Fitting a minibinder to a Pedobacter N-acetyltransferase domain

The surface this binder covered was a patch of helix, strand and loops, where phenylalanines and other oily side chains lay among lysines and exposed backbone. It belonged to an N-acetyltransferase domain-containing protein from an unclassified Pedobacter. All the structures and binding outcomes here were computed, and none was measured.

Target sequence: MYIIRRATIDDVEAIRNIAEKAWLTGHFNSRERQHALLTLEQVYSAEEIKVLLQGKVQCFLLIEDTLQPVGFISWSVEPLAFFIHQTYCLPSTQGKGYVSLLINEVLRIAAQEGKKIVDLKISSTQVNFKYYFNLGFELVTDGIIKRSDKSPAEFLFRRHLP

Starting binder, 89 residues: MTRIERIVAEIAERLAELLRRDPRLTVTISAAMDIAVVAVRDERGETNYALIQQDPDDPDGVRLQHDDNEALGRLARRARDEVLREAGL

Structure prediction before any mutation:
Amino acid sequence: MYIIRRATIDDVEAIRNIAEKAWLTGHFNSRERQHALLTLEQVYSAEEIKVLLQGKVQCFLLIEDTLQPVGFISWSVEPLAFFIHQTYCLPSTQGKGYVSLLINEVLRIAAQEGKKIVDLKISSTQVNFKYYFNLGFELVTDGIIKRSDKSPAEFLFRRHLP
Amino acid sequence: MTRIERIVAEIAERLAELLRRDPRLTVTISAAMDIAVVAVRDERGETNYALIQQDPDDPDGVRLQHDDNEALGRLARRARDEVLREAGL
Repeated sequence: MYIIRRATIDDVEAIRNIAEKAWLTGHFNSRERQHALLTLEQVYSAEEIKVLLQGKVQCFLLIEDTLQPVGFISWSVEPLAFFIHQTYCLPSTQGKGYVSLLINEVLRIAAQEGKKIVDLKISSTQVNFKYYFNLGFELVTDGIIKRSDKSPAEFLFRRHLP
Repeated sequence: MTRIERIVAEIAERLAELLRRDPRLTVTISAAMDIAVVAVRDERGETNYALIQQDPDDPDGVRLQHDDNEALGRLARRARDEVLREAGL
């Protein structure tokens, strides 16, 4: 049984904990874990999340399973678009479809607010572009962002709304 | 544009050309630098993809990845092999 709700400032620690646990997926030795944690602290600290929520820079939804926060999604609002920034669910919830539930709720909210598109970026290191095609997103022509030959490319995906 | 960047783009275009022989398919290419993706949507609305990039372990090599669509995978490998052969590799 799940519930999806808007996050508030009181949810900063739950969001950080979910991001941390999801970020560590695939990091199996202590050195890799230490590096991953330091990187996450630099780019997605509890203080950064607090700033995003307090400044209304980004909107957040939480998904709760049996009254426990187990995933979140964040997005920013443009006049005609939402831009999804982060989507994380705890590894223990794999196979429950919670990522798609969060994305579909953002799509529903965007439609209710009169938005024409919802965009997100998918790293070239991720293995599941088909997952987003199945959610109705399309690959944007020439929407690749590659900052250097050492960084992963990011592909822009777009969902059009009625 | 480097030689490998040109080859990656040519493989993507060749794969798209092979796919577009079937007018029921919708083909999208997104390419920049040393990486390209070719997405193809069939008449049922199912989308599949192939990713084409410079091989990180071989600066003169190409890596292909695709989803679970084996026919797409075979066409991607054919496109790669044809382009590499034409380039003398």

In the starting model, the binder's first two strands lay against the target's Leu139, Ile144 and Phe155, and the loop between them reached the target's Lys146. The third strand met the target's helix at Phe129, Lys130 and Phe133. Each variant was built on the best design so far and compared with it.

The first variant had isoleucine in place of Thr47 and arginine in place of both Asn48 and Tyr49. Its predicted grip on the target loosened sharply. These third-strand residues had all faced the target: Thr47 rested on Phe133, Asn48 hydrogen-bonded to Lys130, and Tyr49 lay against Phe129 and Phe133 while bonding to the backbone of Val127. The variant could not be placed reliably. Positive charges may have been unwelcome beside a lysine and aromatic rings, though no mutation could be blamed individually.

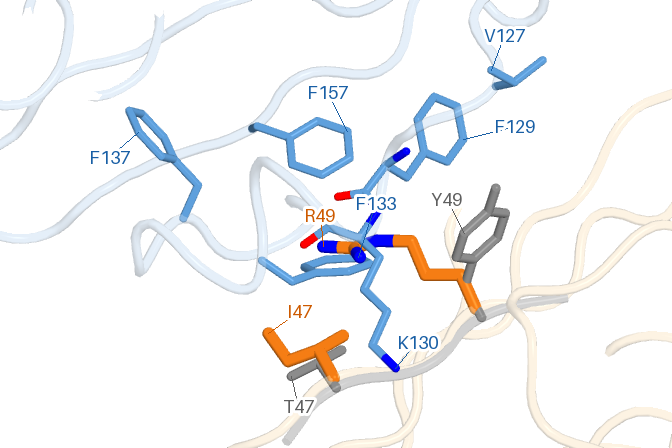
Arginine in place of Tyr49 and isoleucine in place of Thr47, overlaid on the earlier pose near the target's Phe129, Lys130 and Phe133, with old side chains gray, new ones orange and target residues blue. In every panel, a dashed line is a polar contact in that particular model; the text follows the consensus of the predictions, so the two can differ.

Carrying glutamate in place of Gln53, the binder was predicted to bind more strongly, and this became the best design so far. Neither side chain at this third-strand position kept steady contact with the target. Elsewhere, the binder's Asp67 gained a salt bridge to the target's Lys130, and its Ser30 traded backbone hydrogen bonds with the target's Asp142 and Gly143 for one with Thr141. Any benefit was probably indirect.

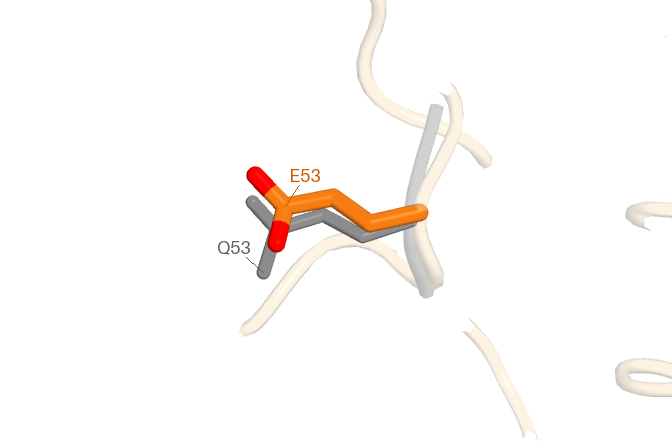
Glutamate in place of Gln53, with no target residue near enough to draw.

Introducing valine in place of Glu46, histidine in place of Asn48 and phenylalanine in place of Tyr49 greatly lowered the predicted affinity. Histidine kept the hydrogen bond to the target's Lys130, and phenylalanine still lay on its Phe129 and Phe133. Valine, however, only grazed Lys130, where glutamate had formed a salt bridge. That lost charge pair was a plausible cause, but it was not tested alone.

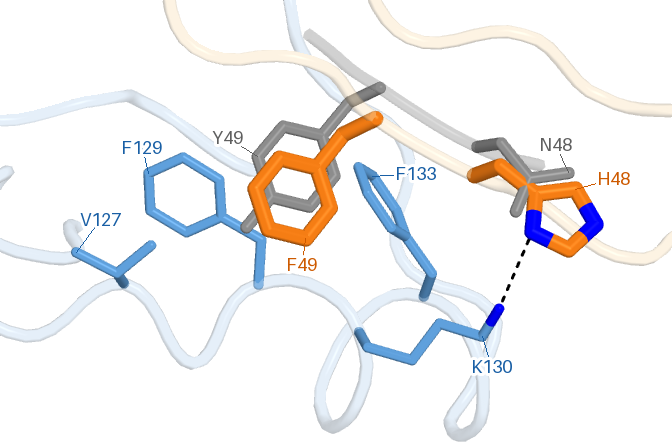
Phenylalanine in place of Tyr49 and histidine in place of Asn48, near the target's Phe129, Lys130 and Phe133.

With glutamine in place of Asp67, the modelled grip loosened a great deal. The aspartate, in a binder loop, had paired with the target's Lys130, whereas glutamine only brushed that lysine and Asn128. Glutamine is polar but uncharged, which suggested that the negative charge mattered here.

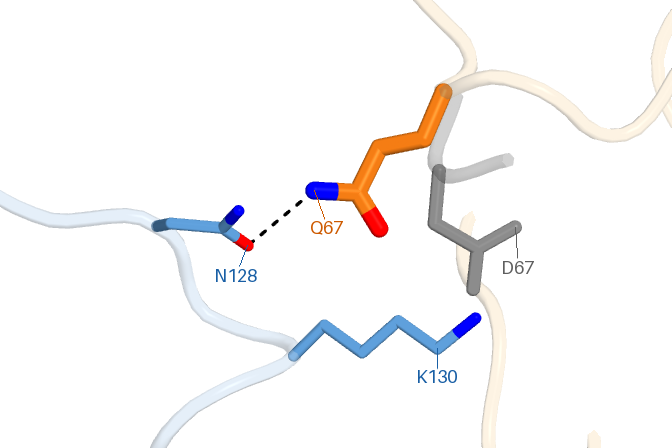
Glutamine in place of Asp67, beside the target's Asn128 and Lys130.

Carrying phenylalanine in place of Asp67, the binder was expected to be weaker than the best design so far. The ring made only glancing contact with the target's Val127, and the salt bridge to Lys130 was again gone. Both replacements thus pointed to the missing charge, although the contacts did not clearly explain why glutamine cost more.

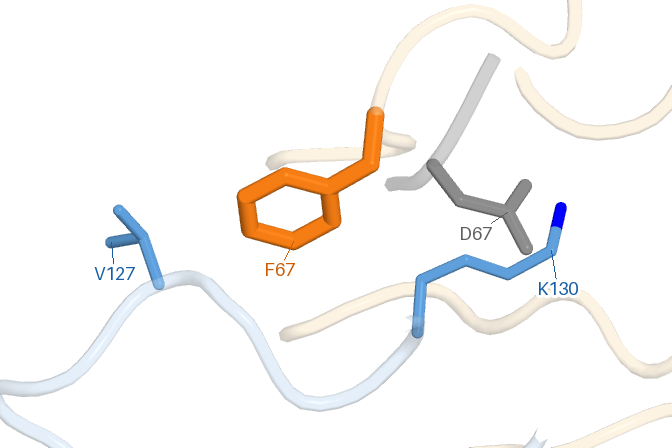
Phenylalanine in place of Asp67, beside the target's Val127 and Lys130.

Introducing glutamate in place of Asp34, arginine in place of Asn48 and lysine in place of Tyr49 lowered the computed affinity steeply. Asp34, in the loop after the first strand, had formed a salt bridge with the target's Lys146, while the other two had engaged the target's helix. No dependable bound arrangement emerged. As in the first variant, positions 48 and 49 were both positively charged, making repulsion from the target's Lys130 and loss of the tyrosine ring reasonable suspects.

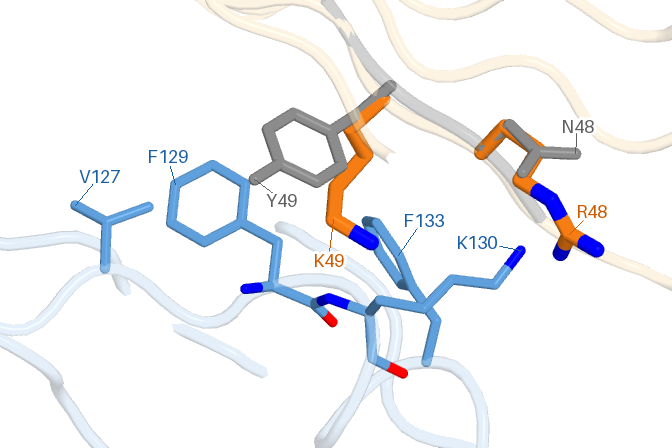
Lysine in place of Tyr49 and arginine in place of Asn48, overlaid on the earlier pose near the target's Phe129, Lys130 and Phe133.

With glutamine in place of Thr47, arginine in place of Gln54 and glutamate in place of Ala71, the predicted grip tightened, and all three mutations were carried forward. Threonine had simply rested on the target's Phe133. The longer glutamine kept that contact, reached Glu138 and hydrogen-bonded to the backbone of Phe137, while its own backbone bonded to Lys130. Position 54 in the third strand and position 71 in the second helix had no steady target contact before or after. Glutamine offered the most visible explanation, but the credit belonged to the set.

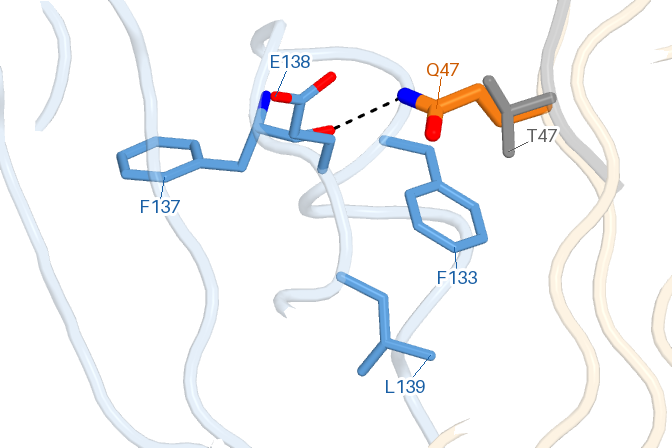
Glutamine in place of Thr47, among the target's Phe133, Phe137, Glu138 and Leu139.

Carrying tryptophan in place of Asn48, the binder was predicted to be much weaker. By now the asparagine only skimmed the target's Lys130 and Phe133, and tryptophan did no more. Farther off, the binder's Ile35 lost contact with the target's Lys146 and Phe155. The bulky ring may have shifted how the binder sat without adding useful packing.

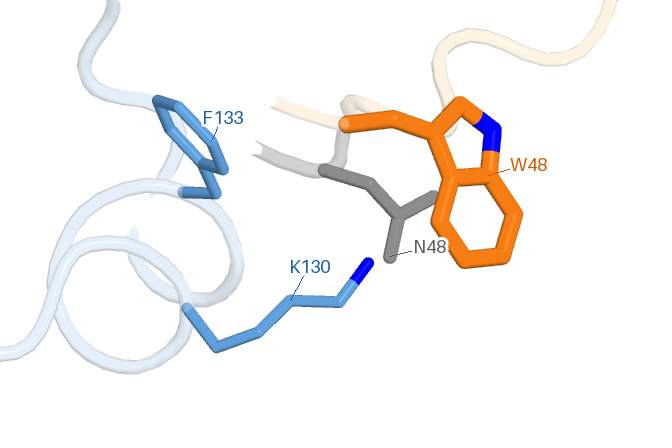
Tryptophan in place of Asn48, near the target's Lys130 and Phe133.

Introducing methionine in place of Ile35 lowered the predicted affinity. From the second strand, isoleucine had touched the target's Lys146, Ala153 and Phe155. Methionine kept only Phe155, and the neighboring Asp34 lost its salt bridge to Lys146. A branched side chain, which suits a strand, perhaps held this corner better than a flexible one.

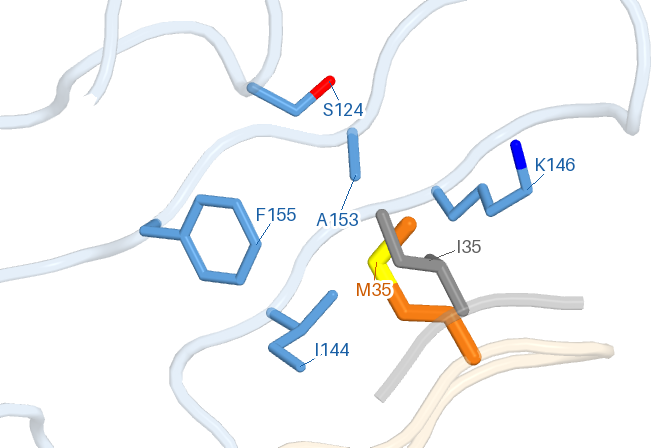
Methionine in place of Ile35, near the target's Lys146, Ala153 and Phe155.

With histidine in place of Ala31, the computed grip loosened. Both residues at this first-strand position made only marginal contact with the target's Ile144. The binder's Ser30 moved off the target's Leu139 and Phe155 toward Val140 and Ile144, but that exchange gave no clear reason for the result.

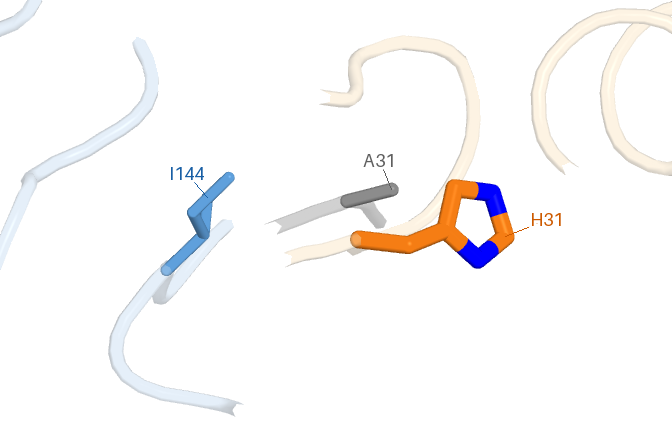
Histidine in place of Ala31, near the target's Ile144.

Carrying asparagine in place of Thr28, glycine in place of Ala31 and glutamate in place of Asn48, the binder was expected to be far weaker. Thr28, in the first strand, had sat against the target's Leu139 and Thr141, and asparagine held neither. Glycine stayed at the fringe of the target's Ile144, and glutamate formed no salt bridge with its Lys130, so a nearby negative charge did not guarantee a pairing. Lost packing or a floppier strand could each have contributed.

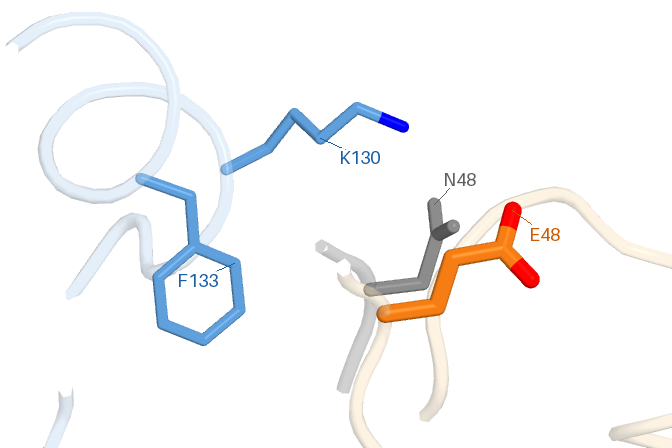
Glutamate in place of Asn48, near the target's Lys130 and Phe133.

Introducing threonine in place of Ala39 raised the predicted affinity, giving a new best design so far. In the second strand, alanine had touched the target's Leu139, while threonine leaned on Phe133. The binder's Ser30 also regained its hydrogen bond to the backbone of the target's Thr141. Threonine favors strands and offers a methyl group for packing, which may have suited this spot beside an aromatic ring.

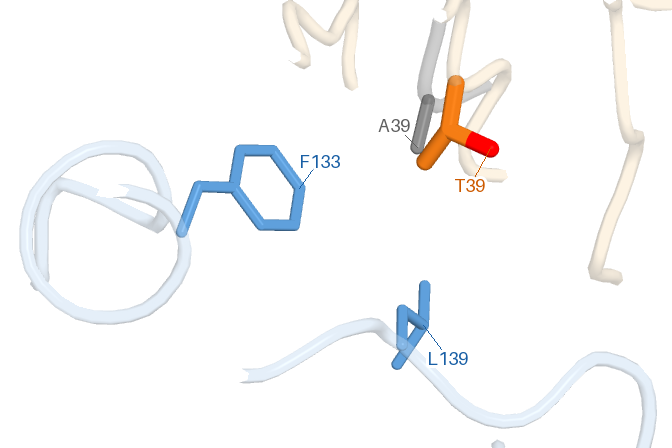
Threonine in place of Ala39, beside the target's Phe133 and Leu139.

With valine in place of Ala32, the modelled grip loosened. Both side chains sat against the target's Ile144, so the extra bulk on the first strand found no new partner. Meanwhile the binder's Thr28 left the target's Thr141, and its Leu51 slid from Thr125 and Phe129 to Val127. Valine may have nudged a close fit out of alignment.

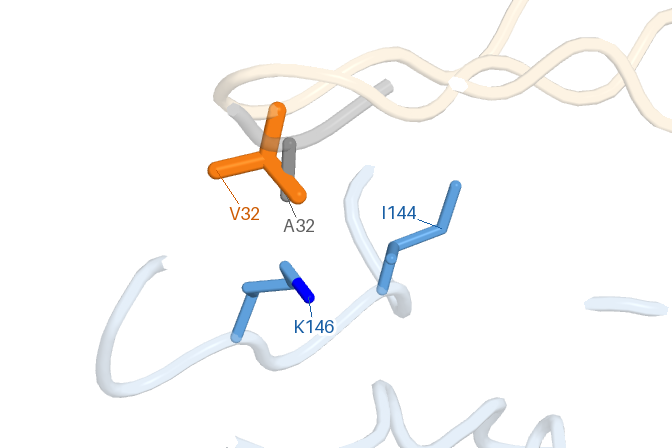
Valine in place of Ala32, near the target's Ile144 and Lys146.

Carrying methionine in place of Ile29, the binder was predicted to bind more weakly. Isoleucine had just grazed the target's Thr141, and methionine made no lasting contact. Next door, Ser30 switched its hydrogen bond from the backbone of the target's Thr141 to that of Asp142. The isoleucine may have served mainly to position the first strand.

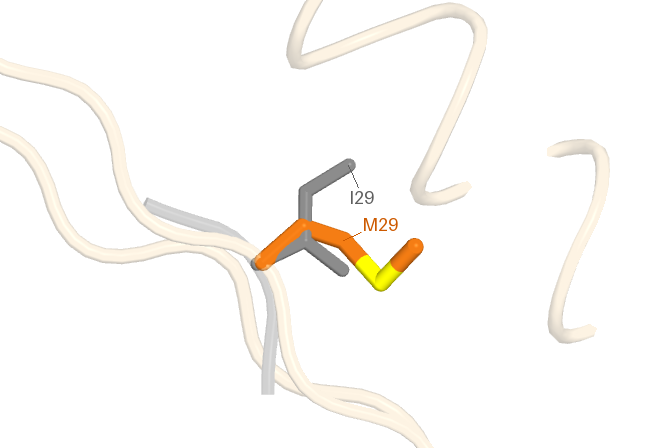
Methionine in place of Ile29, with no target residue close enough to show.

Introducing methionine in place of Ile35, now alongside Thr39, lowered the expected affinity. This time methionine matched isoleucine's contacts with the target's Ala153 and Phe155. However, the binder's Val37 lost Phe155, and its Leu51 lost Thr125 and Phe129. In both settings, methionine seemed to unsettle its neighbors.

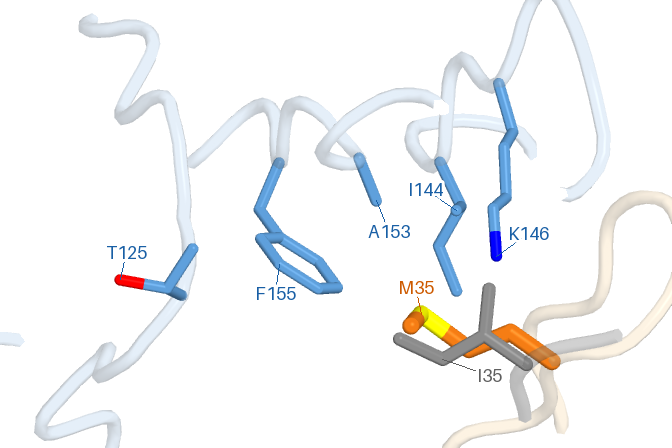
Methionine in place of Ile35, among the target's Thr125, Ala153 and Phe155.

With aspartate in place of Leu51, the predicted grip loosened. Leucine had reached from the third strand to the target's Thr125, Phe129 and Phe155, and aspartate held on to none of them. A short, charged side chain is costly to remove from water and was probably a poor match for this oily patch.

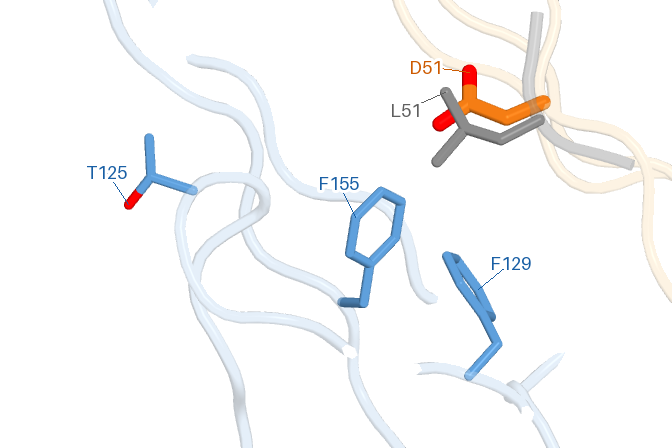
Aspartate in place of Leu51, near the target's Thr125, Phe129 and Phe155.

Carrying asparagine in place of Ser30, glutamine in place of Asn48 and isoleucine in place of Leu51, the binder was predicted to be weaker. Asparagine added contact with the target's Leu139 and bonded to the backbone of Asp142 and Gly143 instead of Thr141. Glutamine remained peripheral. Isoleucine kept the target's Phe129 but exchanged Thr125 and Phe155 for Val127. The new hydrogen bonds apparently did not offset the other changes, whose effects could not be separated.

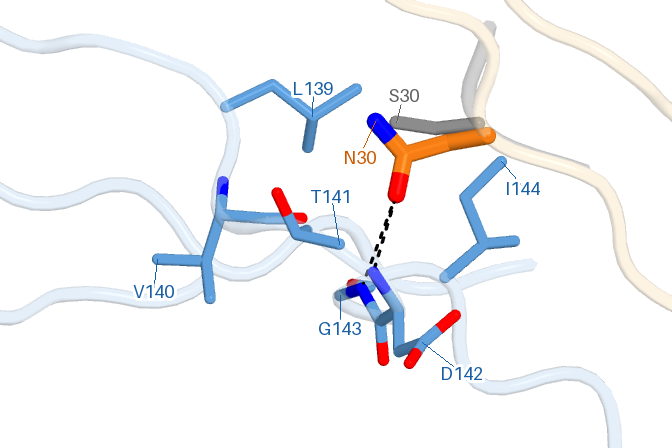
Asparagine in place of Ser30, along the target's loop from Leu139 to Ile144.

The best design overall carried Thr39, Gln47, Glu53, Arg54 and Glu71. It was predicted to bind far better than the starting design, and its interface was modelled with confidence.

Final binder: MTRIERIVAEIAERLAELLRRDPRLTVTISAAMDIAVVTVRDERGEQNYALIERDPDDPDGVRLQHDDNEELGRLARRARDEVLREAGL

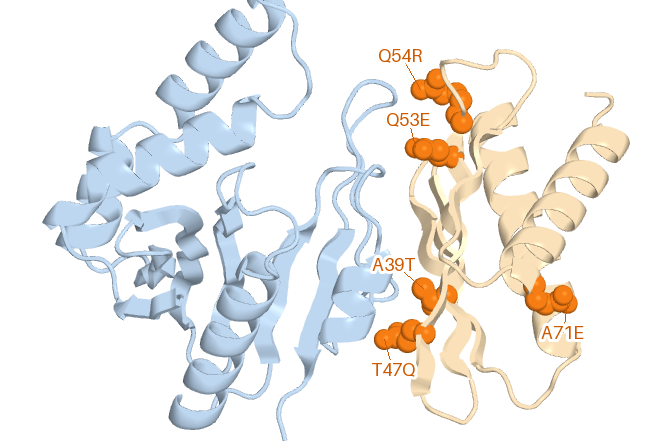
The whole final complex, with the target pale blue, the binder pale orange and the side chains that differ from the start as orange spheres.

Taken together, the predictions favored a nonpolar center against the target's phenylalanines. The binder supplied branched side chains at Ile35, Val37 and Leu51 around Phe155, the ring of Tyr49 against Phe129 and Phe133, and Thr39 beside Phe133. Along the target's loop from Thr141 to Ile144, they favored compact residues, namely the binder's Thr28, Ser30 and Ala32, with Ile29 and Ala31 left alone.

Around that center, the favored design offered acidic partners to the target's lysines: Asp34 for Lys146, and Glu46 and Asp67 for Lys130, although Asp67 ended up touching it without a salt bridge. The binder's Gln47 and Arg54 bonded to target backbone at Phe137 and Asp149, and its Arg41 paired with Glu138. The predictions argued against removing the charge at 67, placing aspartate at 51, using methionine at 29 or 35, and adding bulk at 31, 32 or 48. Every variant that replaced Asn48 fared worse, though only tryptophan was tried alone, and those with positive charges at both 48 and 49 had no reliable predicted fit at all.